Mutations in a nanobody designed against a virion structural protein

The target is a virion structural protein from unclassified Caudoviricetes, or possibly one domain of it: MSLAGAILISTTIVSGIYAGGSSETTTKMESIDSCWKAVGAIQDTTAANGTKVKVVRTQAGVVLEYEFDNKNIRREMSCVSM

The starting binder is this nanobody, numbered sequentially along its chain: QVQLVESGGGSVQPGESLRLSCQASGRPIILFDMAWYRQAPGKQRELVARIDMFGRTKYGDSAWGRFTISRDNTRNTVYLQMTSLNVEDTAVYYCNGHIENSWGDGGTEDYWGRGTQVTVSS

Predicted complex (target, then binder):
């Protein structure tokens, strides 16, 4: 089968003056290409309405750092072929 | 530390098609926005097509509707499919890889291939 799926791995780390936390989600994607397009859409949506988002490209993918609701958020996203 | 090597150039007649390839080595192109530029004799280098790391594309005016950029991250390769070529497309075509991290924590990285000649003549 030439159609290989992918997994979007998203790790979110929340910190601030209150207690922080972390979570990880995985989402099945139809392809590695659709996975990266989803990452791009998340990046664009996160920056919507003037939110200042720091974007860092790493060997694994994309890291977004921003402030929301008085919390510091770090979201790490990558795409892995199945 | 990234090398970009273009191939697929050559001489063709007007109306014909060519596919250019850009093979990257050293680092995975998944990190990069990739592009094709071209430079004809006596003209400045101009954007032909761009594809960002997420697969989203933009085209220069001269290429719109005739050329298609694509990327294959598993082969570490970017392509430019050119159709309906005309004499004005004669140029050296360059592959470019670009990283720009936002807001003070990353640098920019910019890599260029040596180019491949495309000649369209009757």

Every structure and effect described here comes from a computed prediction, not a measurement.

The first variant carries F32R in the binder's CDR1, where F32 only grazes target R57. With this mutation, the binder may well bind the target less avidly. The variant cannot be placed reliably, and so faint a contact does not explain the loss, though the ring may help shape the loop. The starting design remains the parent, meaning the best design so far, on which the next variant is built.

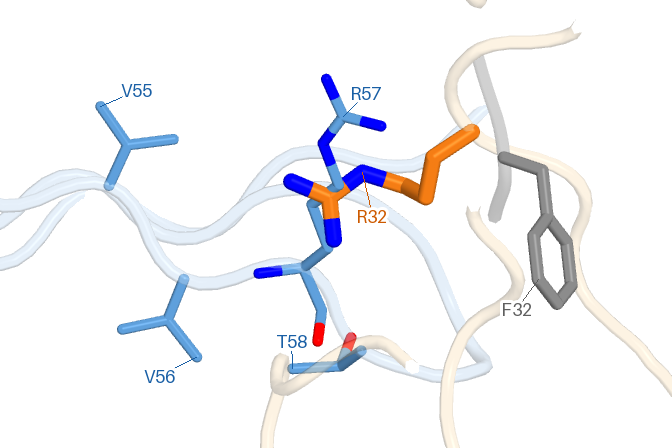
F32R is laid onto the parent's pose, with the old side chain gray, the new one orange and target V55, V56, R57 and T58 blue. Only one of the repeated predictions is pictured each time, with dashes for its possible hydrogen bonds; the discussion ignores those that don't recur across predictions.

S102Y replaces a CDR3 serine that hydrogen bonds to the backbone of target V55. It leaves the binder's predicted hold on the target about as it was. The tyrosine rests against V55 without those bonds, which suggests an even trade of polar contact for packing. The parent keeps S102.

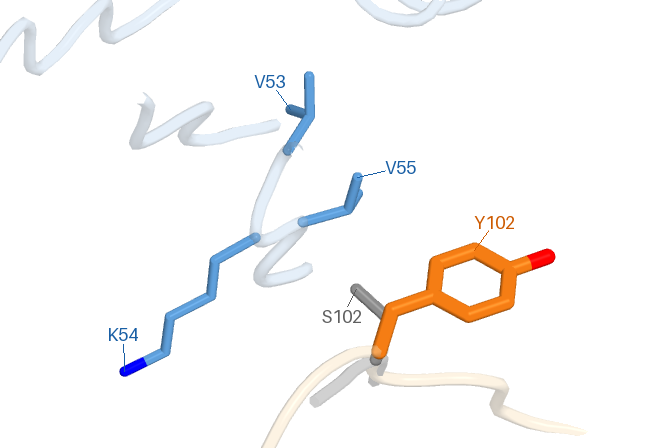
S102Y is shown with target V53, K54 and V55.

L31G removes a CDR1 side chain that lies against target T58, at a position whose backbone hydrogen bonds to target R57. In comparison to the parent, this binder shows a large gain in predicted affinity. G31 keeps the backbone bond, while binder M53 picks up target W36 and G61, and binder M53 and F54 both leave target V62. Losing the bulk probably lets the loops settle differently. This variant becomes the parent.

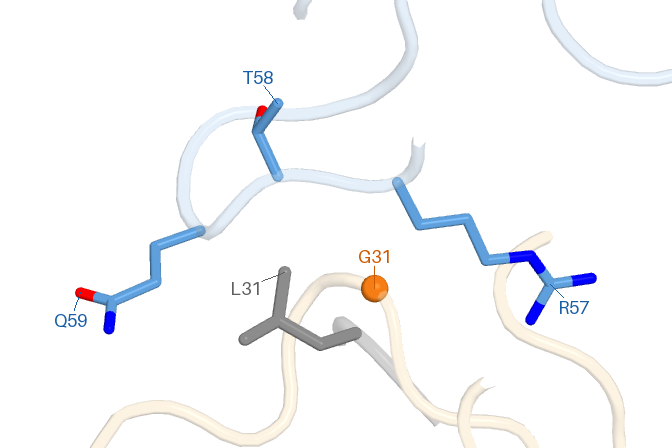
L31G is shown with target R57, T58 and Q59.

F54Y adds a hydroxyl to the CDR2 ring that covers W36, V39, G40 and Q43 on the target's helix. Due to this mutation, the modelled interaction is undermined. The tyrosine keeps those contacts and hydrogen bonds to Q43, but binder M53 loses target W36. The new bond may not repay the cost of burying a polar group and disturbing nearby packing. F54 stays.

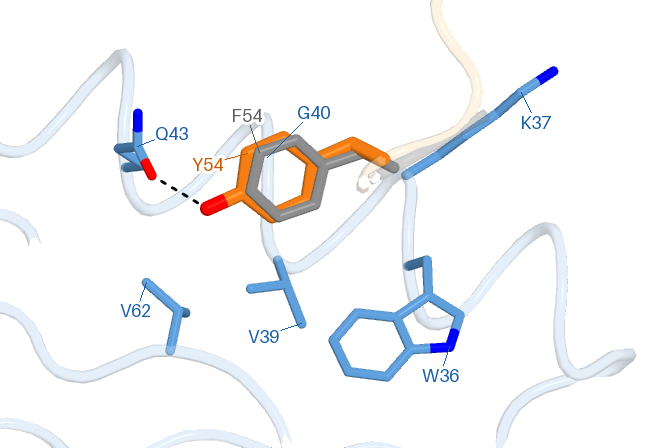
F54Y appears among target W36, V39, G40 and Q43.

G31F puts a large ring where the binder's glycine offers target R57 only a backbone hydrogen bond. Once the ring is in place, the binder is expected to bind much more loosely. No dependable pose emerges, plausibly because the ring crowds the target loop that follows R57. The parent keeps G31.

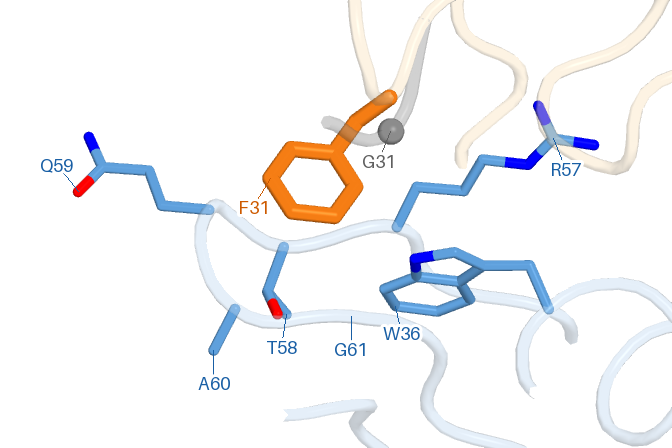
G31F is shown with target W36 and R57 through G61.

F54T exchanges the binder's ring over target W36, V39, G40 and Q43 for a small polar side chain. With F54T, the binder may well bind far less avidly. Its position on the target becomes uncertain, and threonine is probably too short to cover this stretch of helix. The mutation is dropped.

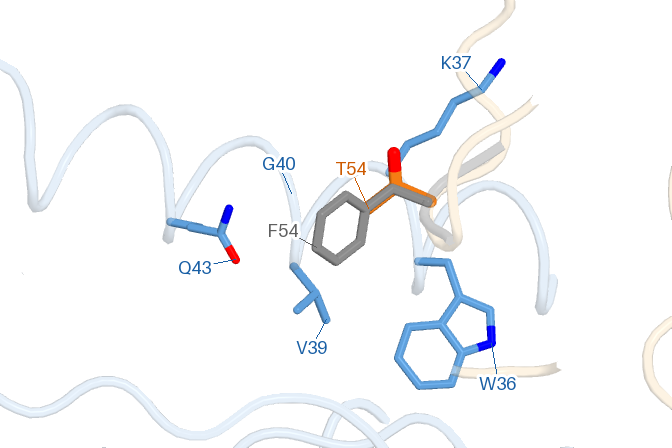
F54T is laid onto the parent's pose beside target W36, V39, G40 and Q43.

The next variant combines G55Y in CDR2 with H98Y in CDR3. In the parent, G55 brushes target K37 and H98 brushes target R57. The pair leaves the binder's predicted hold tighter. Y55 lies against target D33, W36 and K37, whereas Y98 makes no lasting contact with the target. Wider coverage of the helix is a plausible reason, although this variant alone cannot separate the two mutations. Both pass into the new parent.

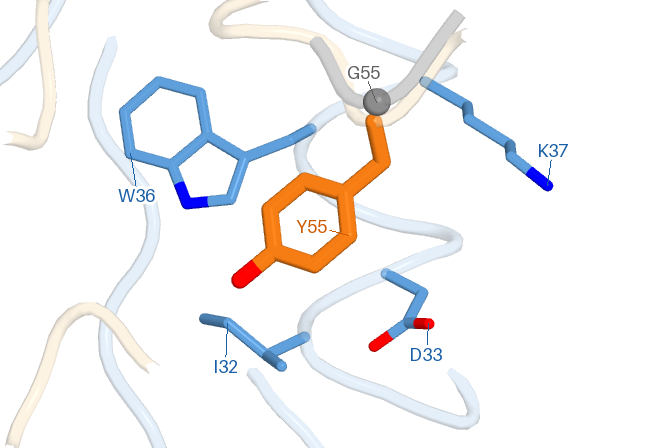
G55Y is shown with target I32, D33, W36 and K37.

Y55G takes the binder's tyrosine away from target D33, W36 and K37 while leaving binder Y98 in place. Compared with the parent, this binder shows a large loss of predicted affinity. The glycine scarcely reaches K37, and binder M53 and F54 return to target V62. Because this reversion isolates position 55, it points to the packing of Y55 as the likely source of the preceding gain. Y55 is retained.

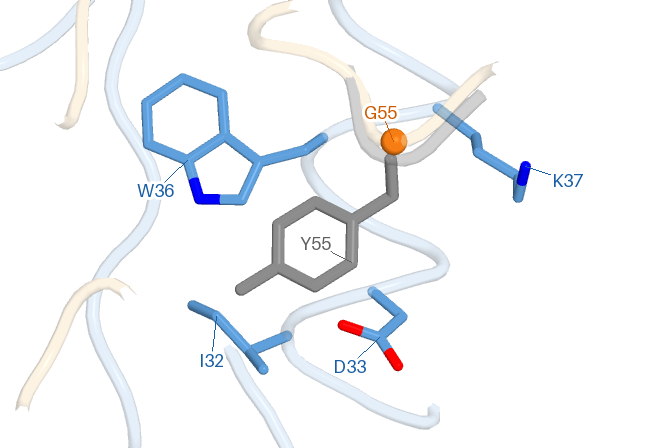
Y55G appears beside target I32, D33, W36 and K37.

R27S shortens a CDR1 arginine that has only a glancing contact with target Q59. As a result, the modelled interaction is severely undermined. Serine touches Q59 just as lightly, so the contacts do not account for the result. Arginine might contribute through its charge or by supporting the loop, and it stays in the parent.

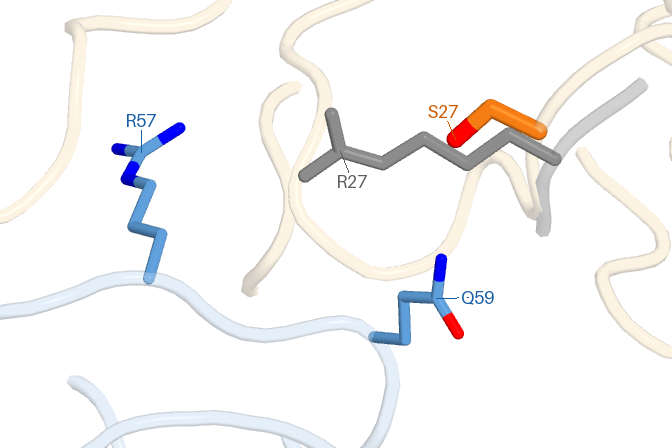
R27S is shown with target R57 and Q59.

I99R places a positive charge in CDR3, where isoleucine leans on target R57. Once this change is made, the binder is expected to bind more loosely. R99 still lies against R57, but two like charges side by side probably suit this spot less well than a neutral, nonpolar contact. The parent keeps I99.

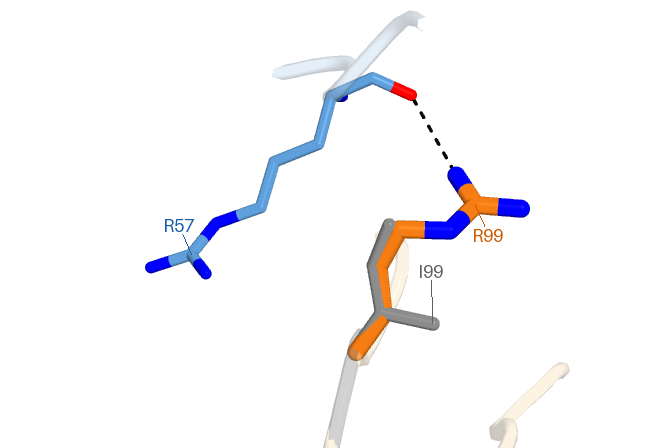
I99R is shown next to target R57.

F54A trims the binder's ring on target W36, V39, G40 and Q43 down to a methyl group. With F54A, the binder may well bind much less avidly. The prediction settles on no trustworthy arrangement. Target G40 has no side chain, so it likely leaves a shallow hollow that a ring can fill and alanine cannot. The variant is set aside.

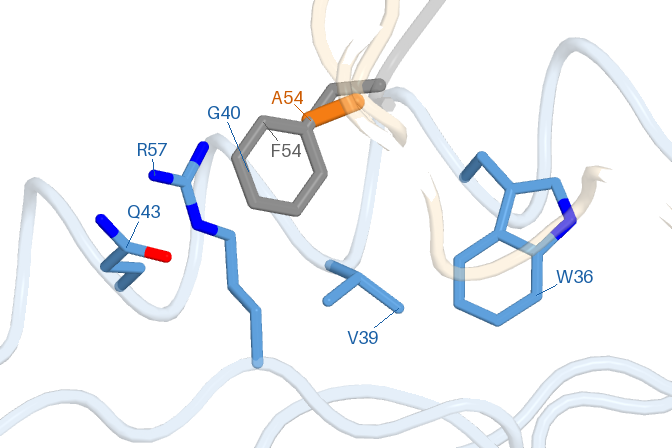
F54A appears with target W36, V39, G40 and Q43.

F54I puts a branched hydrophobic side chain in place of the same binder ring on the target's helix. It leaves the predicted hold far looser than the parent's. Again the complex is poorly defined, which suggests that hydrophobicity alone is insufficient and that the flat shape or reach of phenylalanine matters. F54 remains.

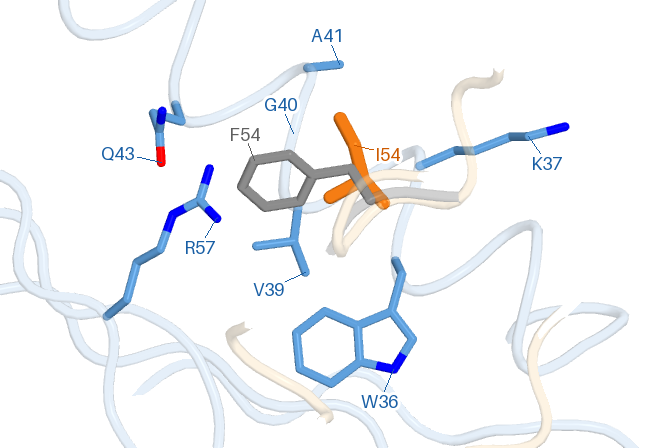
F54I is laid onto the parent's pose near target W36, V39, G40 and Q43.

G31L restores the binder's original leucine where glycine bonds through its backbone to target R57. In comparison to the parent, the binder shows a steep loss of computed affinity. No reliable pose is found, even though the starting design accommodated leucine. Together with L31G and G31F, this suggests that the position benefits from glycine's small size or backbone freedom. G31 is kept.

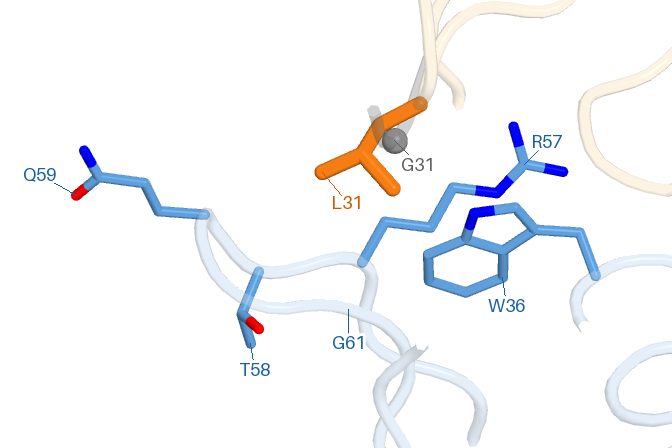
G31L is shown with target W36, R57, T58, Q59 and G61.

Y55H and E100D come together, altering the CDR2 tyrosine on target D33, W36 and K37 and a CDR3 glutamate that skims target R57. Due to the pair, the modelled interaction is greatly weakened. The new contacts cannot be assigned with confidence. A smaller, more polar ring may cover the helix less well, in line with Y55G, but E100D could share the blame. Neither is carried forward.

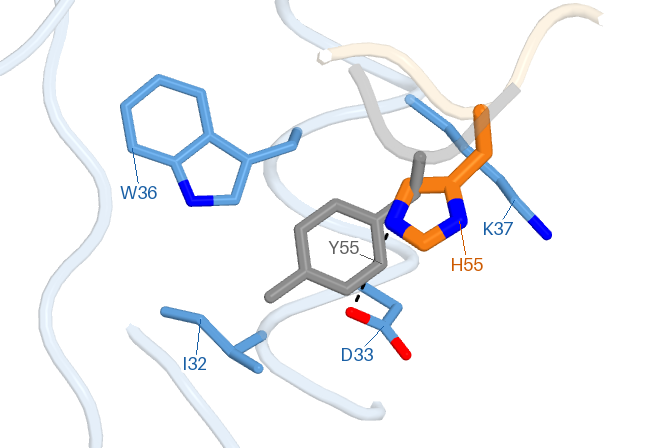
Y55H is shown with target I32, D33, W36 and K37.

Another pair, P28F and F54P, changes the CDR1 proline resting on target Q59 and the CDR2 ring over target W36, V39, G40 and Q43. Once both are introduced, the binder is expected to bind far more loosely. It has no well-defined placement. Losing F54 could be enough, judging by the other substitutions there, but removing one proline and adding another may also reshape both loops. The parent is unchanged.

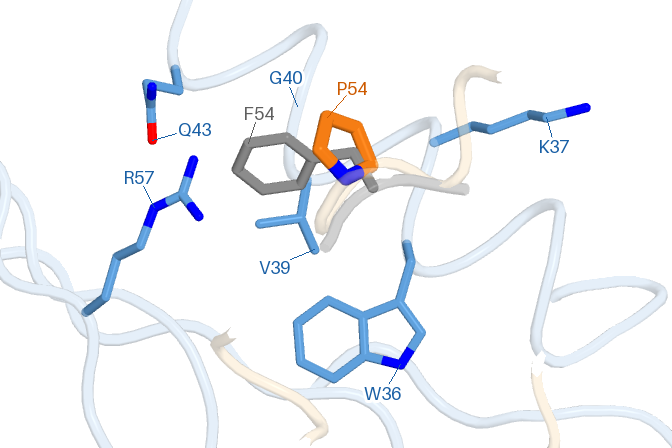
F54P is laid onto the parent's pose beside target W36, V39, G40 and Q43.

M53D puts a short acidic side chain in CDR2, where methionine nestles among target W36, R57 and G61. With M53D, the binder may well bind far less avidly. The prediction gives no firm view of the aspartate's contacts. Although R57 offers an opposite charge, the site probably needs methionine's flexible, nonpolar reach, and burying a carboxylate is costly. M53 stays.

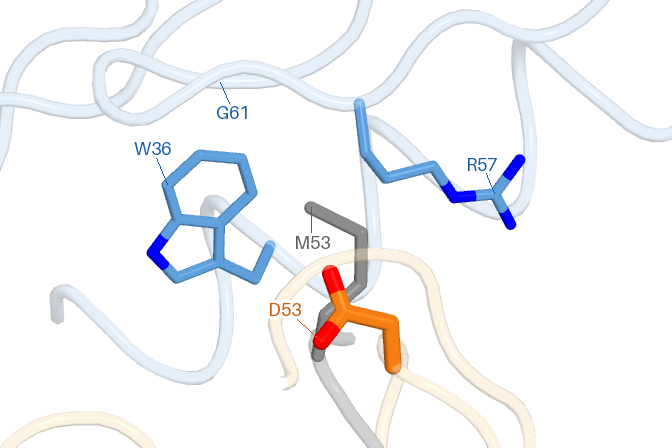
M53D appears among target W36, R57 and G61.

R27N substitutes an amide for the binder arginine that lightly touches target Q59. It leaves the predicted hold looser than the parent's. Asparagine gains a hydrogen bond to Q59, so the contacts again fail to explain the loss. That bond may soften the setback relative to serine, while both replacements lack arginine's length and charge. The parent keeps R27.

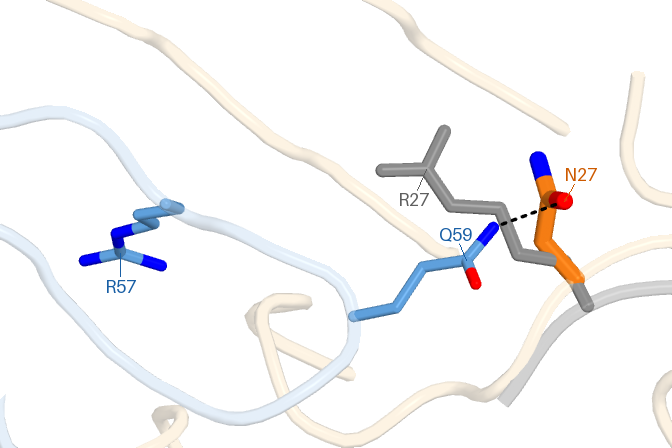
R27N is shown with target R57 and Q59.

W103E replaces a CDR3 tryptophan that lies on target K52 and K54 in the starting design but has no consistent target contact in the parent. Compared with that parent, the binder carrying W103E shows a gain in predicted affinity. E103 sits against target V56 and T58, and the backbones of binder E103 and N101 both gain hydrogen bonds to the backbone of target R57. No new salt bridge appears, so the benefit probably comes from CDR3 lying closer along the target's strand. This variant becomes the parent.

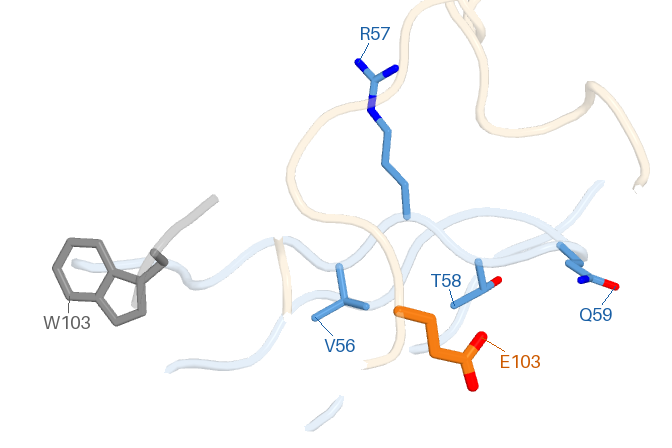
W103E is shown with the earlier binder laid onto the new pose, beside target V56, R57, T58 and Q59.

N101T alters the CDR3 asparagine whose backbone pairs with that of target R57. Due to this mutation, the modelled interaction is sharply undermined. T101 makes no persistent contact, and binder E103 loses both its bond to R57 and its packing against target T58. Threonine branches close to the backbone and may disfavor the loop shape that this pairing needs. N101 is retained.

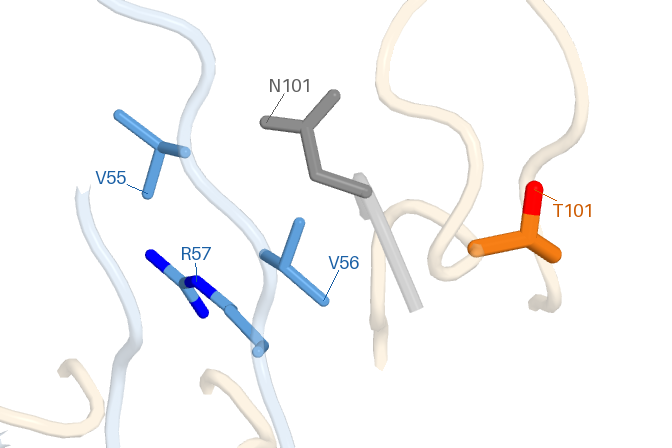
N101T is shown with target V55, V56 and R57.

The best design overall carries L31G, G55Y, H98Y and W103E, and is predicted to bind far better than the starting nanobody: QVQLVESGGGSVQPGESLRLSCQASGRPIIGFDMAWYRQAPGKQRELVARIDMFYRTKYGDSAWGRFTISRDNTRNTVYLQMTSLNVEDTAVYYCNGYIENSEGDGGTEDYWGRGTQVTVSS

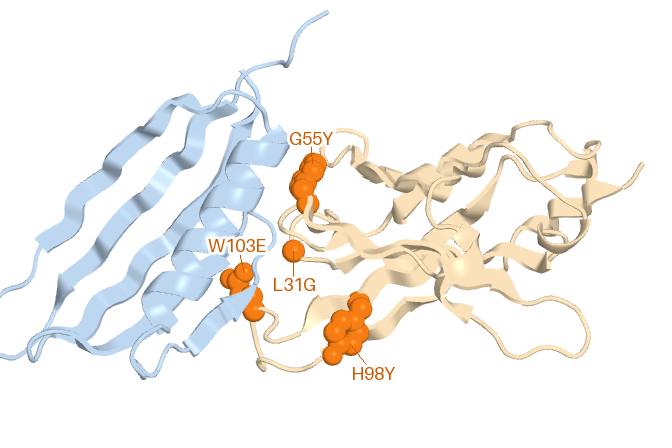
The whole final complex is shown with the target pale blue, the binder pale orange and the side chains that differ from the start as orange spheres.

The predictions favor a binder that covers the target's helix around W36 and G40 while surrounding target R57 on the nearby strand. On the helix, CDR2 fares best with a flexible nonpolar methionine at 53, phenylalanine at 54 and tyrosine at 55, while binder R56 forms a salt bridge to target D44. Around target R57, the favored binder has glycine at 31, a nonpolar isoleucine at 99, and N101 and E103 pairing backbone to backbone with the target. Binder D33 adds a salt bridge to R57, and binder P28 and I30 rest on the target loop at Q59, though neither these two positions nor the salt bridges are tested on their own.

The predictions disfavor bulk at binder position 31, an acid at 53, arginine at 32 or 99, threonine at 101, removal of the ring at 55, and every replacement tried for F54, even tyrosine. They also favor keeping binder R27 despite its faint contact. As F54Y and R27N show, an extra hydrogen bond is no guarantee of a predicted gain against this target, where the gains accompany close packing and backbone pairing.